The target was a pectinesterase inhibitor domain-containing protein from rice (Oryza).

Target sequence: MEKPTILSVVTLSLTAAFLLTGGDACDGAPRMSAVDACKQASTADVMWQLCVRMLGTSPEPKEVTCYVFTAMNSNIEQYVISYEAADKVRQDASSSQQLSTACDTCMRNYDVAKMKMVYSRDRLRSCDLSAETRVDLLAAVVAVDDCATLLLRAGGDKTPLHRMVLLDRDRAVLLLRLAILLLPNKS

Starting minibinder sequence: VDFDELEEKIDDSDDEEIKKLLKEIKSLLDQLEGKFNPFISHPMIDAFIEVIDSNDSDNEKILKRLISILKNVLKNYEEKADVYEDYYEKYEKR

Predicted complex (target, then binder):
Amino acid sequence: MEKPTILSVVTLSLTAAFLLTGGDACDGAPRMSAVDACKQASTADVMWQLCVRMLGTSPEPKEVTCYVFTAMNSNIEQYVISYEAADKVRQDASSSQQLSTACDTCMRNYDVAKMKMVYSRDRLRSCDLSAETRVDLLAAVVAVDDCATLLLRAGGDKTPLHRMVLLDRDRAVLLLRLAILLLPNKS
Amino acid sequence: VDFDELEEKIDDSDDEEIKKLLKEIKSLLDQLEGKFNPFISHPMIDAFIEVIDSNDSDNEKILKRLISILKNVLKNYEEKADVYEDYYEKYEKR
Repeated sequence: MEKPTILSVVTLSLTAAFLLTGGDACDGAPRMSAVDACKQASTADVMWQLCVRMLGTSPEPKEVTCYVFTAMNSNIEQYVISYEAADKVRQDASSSQQLSTACDTCMRNYDVAKMKMVYSRDRLRSCDLSAETRVDLLAAVVAVDDCATLLLRAGGDKTPLHRMVLLDRDRAVLLLRLAILLLPNKS
Repeated sequence: VDFDELEEKIDDSDDEEIKKLLKEIKSLLDQLEGKFNPFISHPMIDAFIEVIDSNDSDNEKILKRLISILKNVLKNYEEKADVYEDYYEKYEKR
């Protein structure tokens, strides 16, 4: 008997759909090159440079979802690095008490930002980019920016840490703008 | 910074409570832009505008959450305005 069964046809269809999505979690996600995604997400040359550093410049179109996950993972990795850098400044014997206190607060802000980012990444795996998820991403931006402000007030603007925190904030803004490209009727 | 889309949302809103909340958000963003240098304030303003522009205007709870966040940001910047002005003068000169 040489005809495929209904079960065989269903199995082939499910396998083909799985392979064709290639890890895309969201039906109807726009496809574009990394360069085009960065052009749409960037509002200034400095932001464009950060974007291409995160995503590369490949002309091959991919689902925007892939770029958003790449940016989320990049942000989370940098939050760990900046958290550890703040801890080193906090413990440095030459740091003023004001700077040490600001670094301690920065570490807590980075814990909050990382938790919100990890939670948002998990929700995006189910294609959940609700208004609440987007506000959570914004809250991560605000937490990082608050650290930059505290460091500046504490005289920490002469340390590499303050520059790292400003770049982390800008990466978080880029992530938010990339995520918004996933919304229907967005260019 | 361009508030054209936010102003359109305000004008287009039929719900008086939503319109009031959007107007408050606009006022807070104007204060943020007007009081603080662009090196610091523009990325923050861009982030808020993107969330507001992408938000369905019927979500009152989200707008109130945004207002709360904005008020905290604005208070933080007002307390440190002199420090931000010195930083901008020293590092931007533009």

All structures and binding outcomes here were predicted by a model, and none was measured in an experiment.

The first trial, P43→Q/A47→I/K80→L, ranked higher than the starting design. On the binder's helix 4, K80 had sat near the target's R153, another positive charge. Leucine removed that likely repulsion and lay against the target's T149 and L152. On helix 3, A47 had touched the target's V173, whereas the larger isoleucine reached its L138 and L176, and Q43 met the target's M47 where proline had only grazed the surface. Charge relief and fuller hydrophobic packing may both have helped, though their shares could not be separated. This design became the template, the basis for further changes.

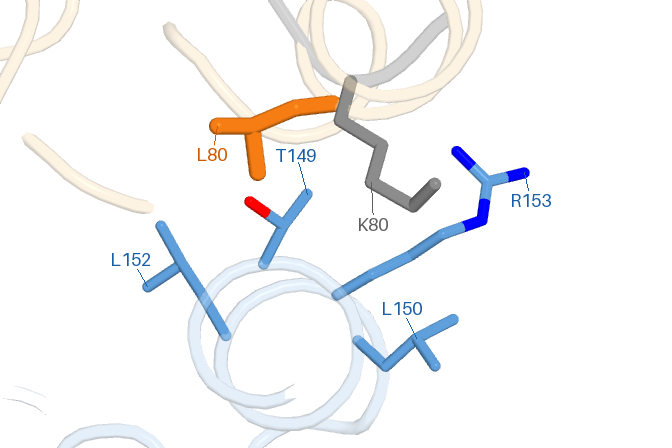
K80→L beside the target's T149, L152 and R153, with the old side chain in gray, the new one in orange and target residues in blue. Only one of the repeated predictions is pictured each time, with dashes for its possible hydrogen bonds; only those that persist from model to model count as bonds in the text.

Y91→F, on helix 5, left the ranking about level. Neither ring made lasting contact with the target, so the tyrosine hydroxyl apparently had little to contribute in this pose. The template kept Y91.

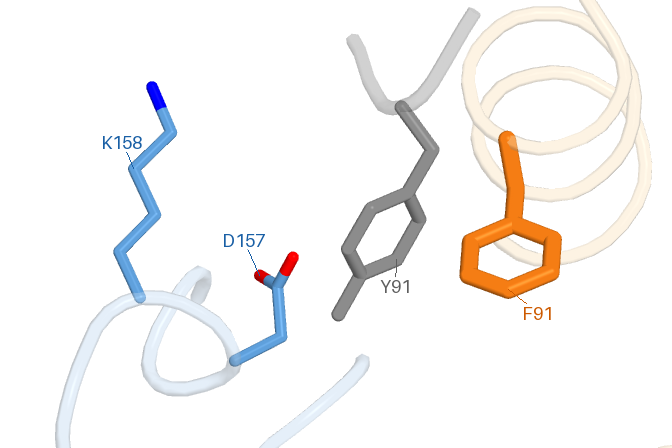
Y91→F with the target's D157 and K158.

F48→Y/I62→L/R65→K was computed to be strongly unfavorable and was dropped. On helix 4, R65 had formed a salt bridge with the target's D136, while lysine kept only the contact with its V135. L62 covered the same target residues as isoleucine, namely A131, E132 and V135. On helix 3, Y48 still lay against the target's L138 and V142, but brought a hydroxyl to that nonpolar patch. The missing salt bridge and the added polarity were both plausible causes.

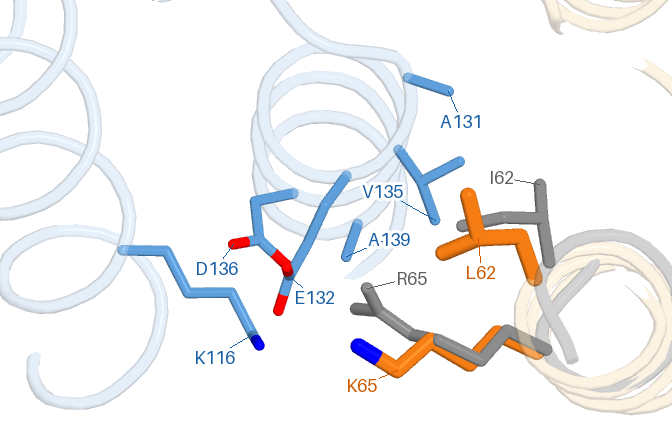
R65→K and I62→L near the target's A131, E132, V135 and D136.

With F48→L alone, the design ranked about the same as the template. Phenylalanine had spanned the target's L138 and V142, and leucine reached only L138, which the binder's I69 now touched as well. A smaller hydrophobic side chain thus seemed acceptable here, but it offered no advantage, and F48 stayed.

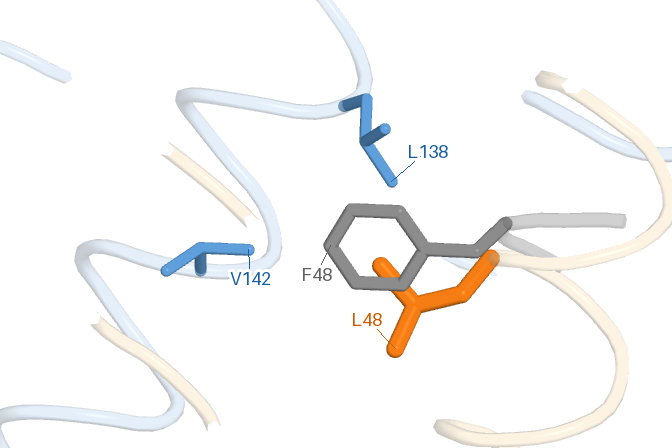
F48→L beside the target's L138 and V142.

The next trial, I40→Y/Q43→S/V73→L, was computed to be roughly neutral. On helix 3, tyrosine rested on the target's R169 as isoleucine had, while the short S43 let go of the target's M47. On helix 4, L73 only brushed the target's V142, against which valine had fitted closely. New contacts from the binder's H42 and I47 to the target's V173 may have offset the losses. The template was unchanged.

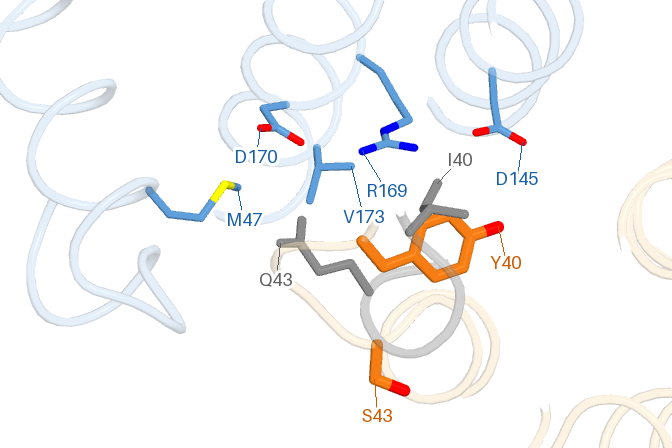
I40→Y and Q43→S with the target's M47, R169 and V173.

R94→W, at the binder's C-terminus, made no real difference to the ranking and was not kept. Neither arginine nor tryptophan settled against the target. The binder's M44 lost touch with the target's V142, which suggested that this contact was dispensable.

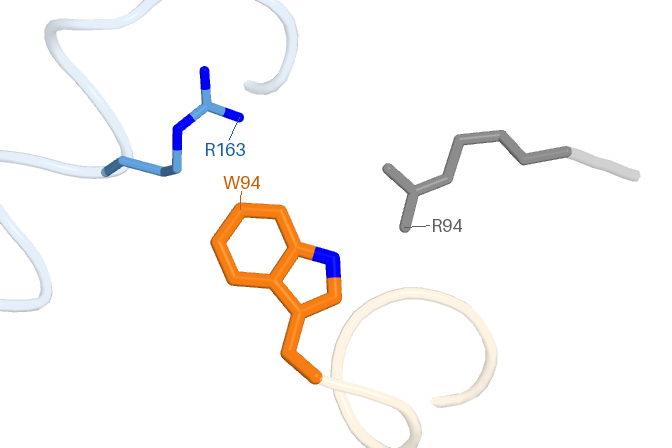
R94→W near the target's R163, with the old binder laid onto the new pose.

F39→E/R65→K/R94→Q ranked lower than the template. On helix 3, F39 had skimmed the target's L152, whereas glutamate, in a shifted pose, hydrogen bonded to its T43 and touched its V173. The binder's M44 left the target's V141 and V142 for L138, and Q94 found no steady partner. This time K65 formed salt bridges with the target's E132 and D136, so lysine could evidently reach those acids. The altered hydrophobic packing may have mattered more, and all three changes were set aside.

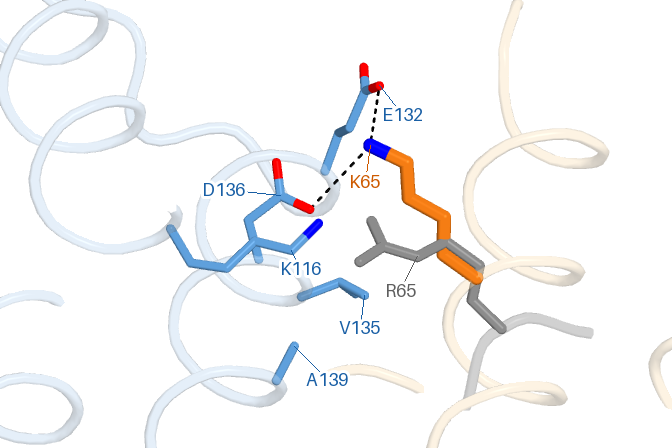
R65→K among the target's K116, E132, V135 and D136.

For I47→F/D56→H/L66→W, the computed effect was highly unfavorable. The model could not place this binder reliably, so there were no new contacts to interpret. In the template, I47 fitted against the target's L138 and L176, L66 on helix 4 against its V135, and the loop residue D56 lay at the edge of its R134. Large aromatic rings may have overfilled spaces suited to aliphatic side chains, but that remained a guess. Nothing was carried forward.

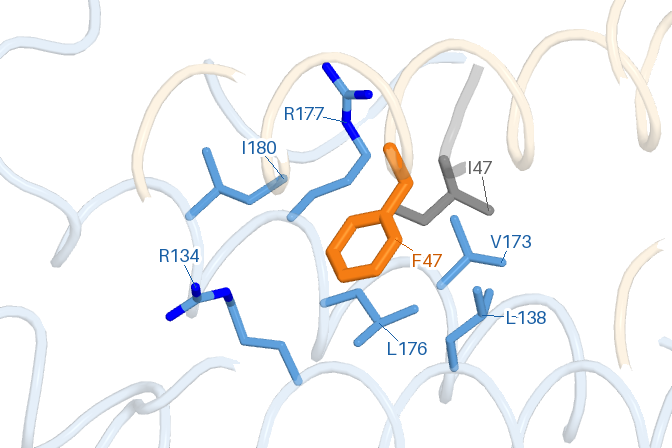
I47→F with the target's L138, V173, L176 and R177.

F48→D/Y77→W/D82→N ranked far lower, gave no trustworthy pose and was discarded. Aspartate put a charge where F48 had covered the target's L138 and V142, and burying a charge against nonpolar groups is usually costly. On helix 4, tryptophan removed the hydroxyl of Y77, which had hydrogen bonded to the target's D145. The loop residue D82 had no regular partner, making the other two changes the likelier causes.

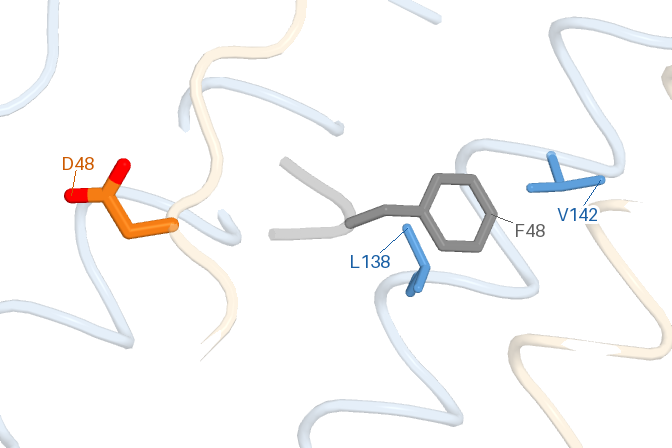
F48→D beside the target's L138 and V142, with the variant laid onto the earlier design's pose.

Next came I47→V/E50→Y/R65→S, which fell well below the template in the ranking. The shorter V47 held on to the target's L176 but no longer reached its L138. On helix 3, E50 had formed a salt bridge with the target's R177, and tyrosine instead leaned on its I180. S65 lost the bridge to the target's D136 and scarcely reached its V135. Losing charge pairs while thinning the hydrophobic contact probably outweighed the new packing, and the template stood.

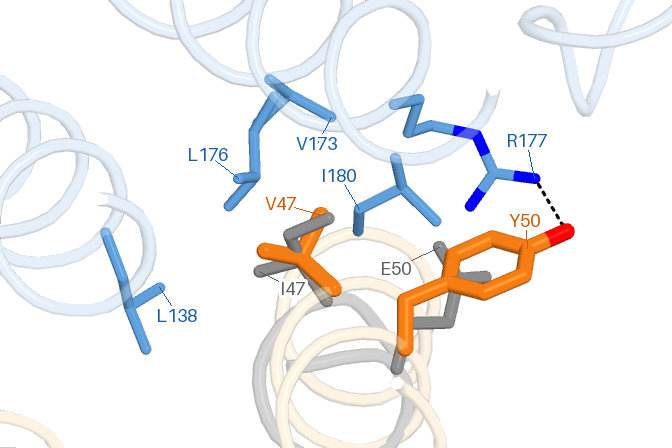
I47→V and E50→Y with the target's L138, L176, R177 and I180.

M44→R/I62→H/Y77→N was computed to be very unfavorable. On helix 3, M44 had stretched across the target's V141, V142 and D145. Arginine made a salt bridge with that aspartate but left the valines. H62 lost the target's V135, as did the binder's neighboring L66, and the shorter N77 gave up the hydrogen bond to the target's D145. The new charge pair apparently could not make up for these losses, so the changes were dropped.

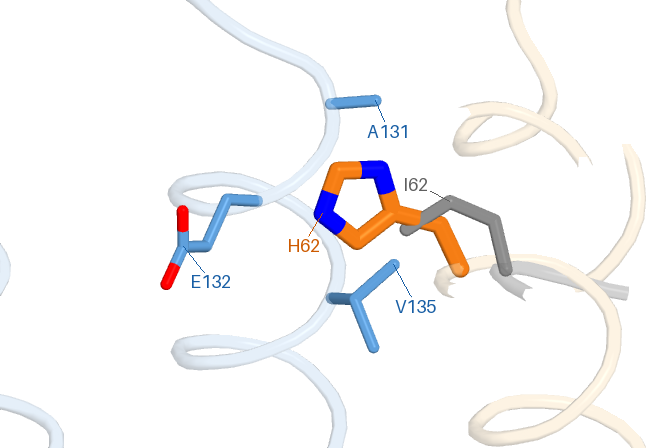
I62→H beside the target's A131, E132 and V135.

V83→D, in the loop between helices 4 and 5, ranked higher. Neither valine nor aspartate held a steady contact with the target, so direct contacts did not explain the gain. Elsewhere, the binder's F36 came to rest on the target's L152, I47 exchanged the target's L176 for its V141 and V173, and M44 drew away from the target's V141 and V142. The benefit may have been indirect, arising from how the binder settled. D83 joined the template.

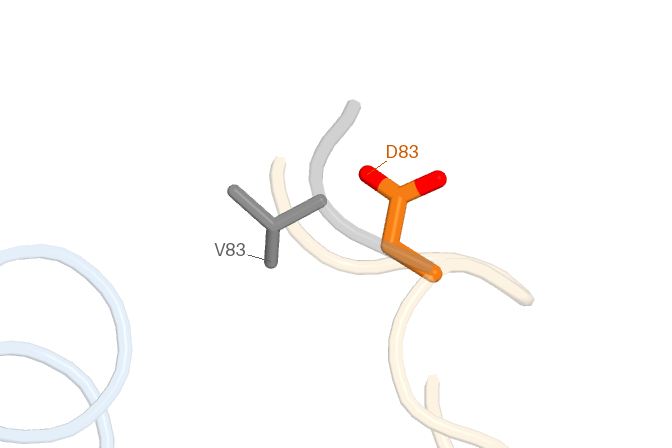
V83→D, with the old binder laid onto the new pose and no target residue near enough to draw.

Against this template, N55→H/Y91→F/R94→W ranked much lower and was not adopted. The loop residue N55 had hydrogen bonded to the target's R134, and Y91 by now lay on the target's L166 and hydrogen bonded to its D170. Neither replacement kept those contacts, and the pose shifted, with W94 landing on the target's M47 and V173. Y91→F and R94→W had each been neutral on the earlier template, but that did not single out N55→H as the cause, because Y91 had since gained interactions to lose.

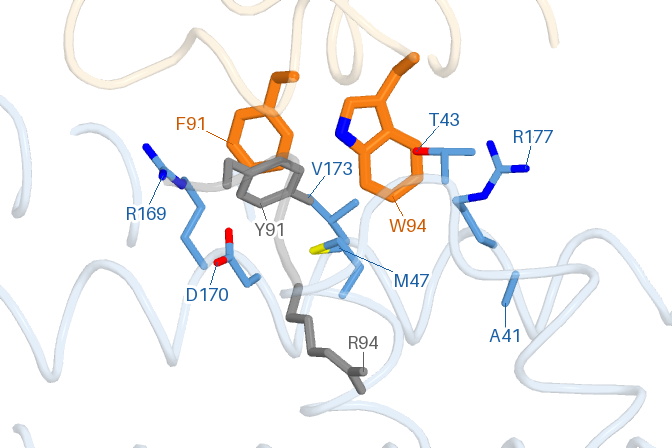
R94→W and Y91→F with the target's M47, D170 and V173, the old binder laid onto the new pose.

N76→S, on helix 4, was computed to be sharply unfavorable. Asparagine had hydrogen bonded to the target's D146 and also made a backbone hydrogen bond with its R153. Serine kept only the bond to D146. Farther away, the binder's F36 and Y87 lost the target's L152 and L166, respectively, although its E92 gained a salt bridge with the target's R169. The longer amide may have helped seat this end of the binder, and N76 was retained.

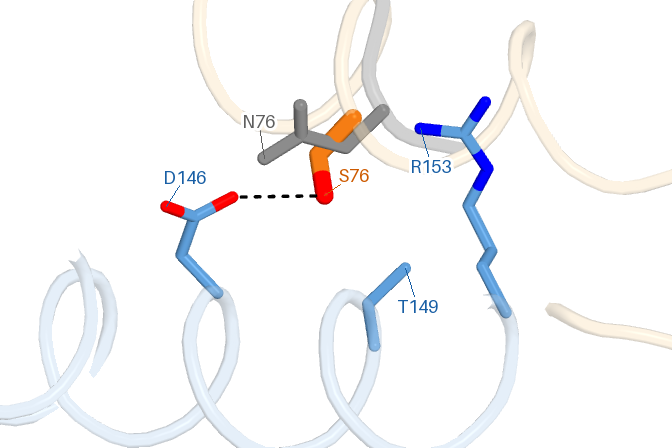
N76→S beside the target's D146, T149 and R153.

F48→L/S54→I/Y77→K lowered the ranking. On helix 3, I54 reached the target's I180 and L183 but gave up serine's side-chain hydrogen bond to its R134. Y77 had lain against the target's D145 and T149 while hydrogen bonding to the former. Lysine offered a salt bridge to that aspartate and a hydrogen bond to the threonine, without the ring's packing. L48 again missed the target's V142. Since F48→L had been neutral alone, the other two changes seemed likelier causes, although that test had used an earlier template. None was kept.

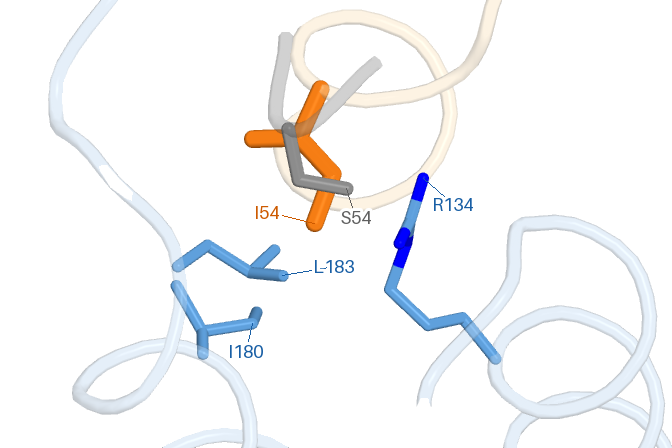
S54→I with the target's R134, I180 and L183.

The best design overall carried P43→Q/A47→I/K80→L/V83→D. It ranked far higher than the start, and its interface was predicted with confidence.

Final sequence: VDFDELEEKIDDSDDEEIKKLLKEIKSLLDQLEGKFNPFISHQMIDIFIEVIDSNDSDNEKILKRLISILKNVLKNYEELADDYEDYYEKYEKR

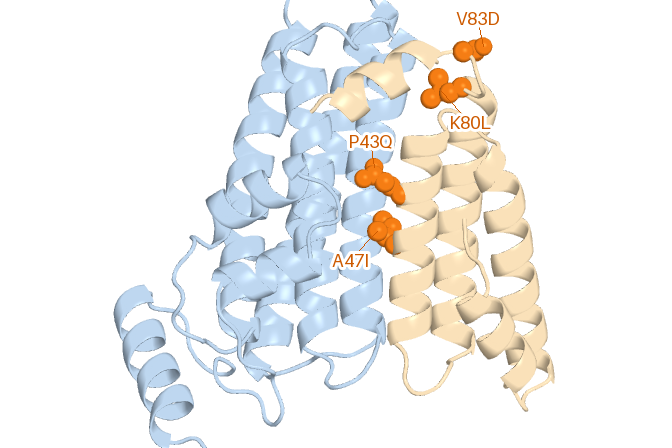
The final complex, with the target in pale blue, the binder in pale orange and side chains that differ from the start as orange spheres.

The predictions favored a binder that covered the target's V135, L138, V141, V142, V173 and L176 with hydrophobic side chains: I47, F48 and V51 from helix 3, and I62, L66, I69 and V73 from helix 4. Leucine was tolerated at binder position 48. Leucine at 80, in place of a positive charge beside the target's R153, belonged to a favorable combination, and aspartate at 83 helped on its own without a direct contact.

Around that core, the favored design paired binder R65 with the target's E132 and D136, and binder E50 with its R177. Binder S54 and N55 hydrogen bonded to the target's R134, N76 to its D146, Y77 to its D145 and Y91 to its D170. The clearest thing to avoid was shortening N76 to serine. Less certainly, because the changes came in groups, the predictions disfavored polar or charged groups at binder positions 44, 48 and 62, bulky rings at 47 and 66, and replacing R65 or Y77.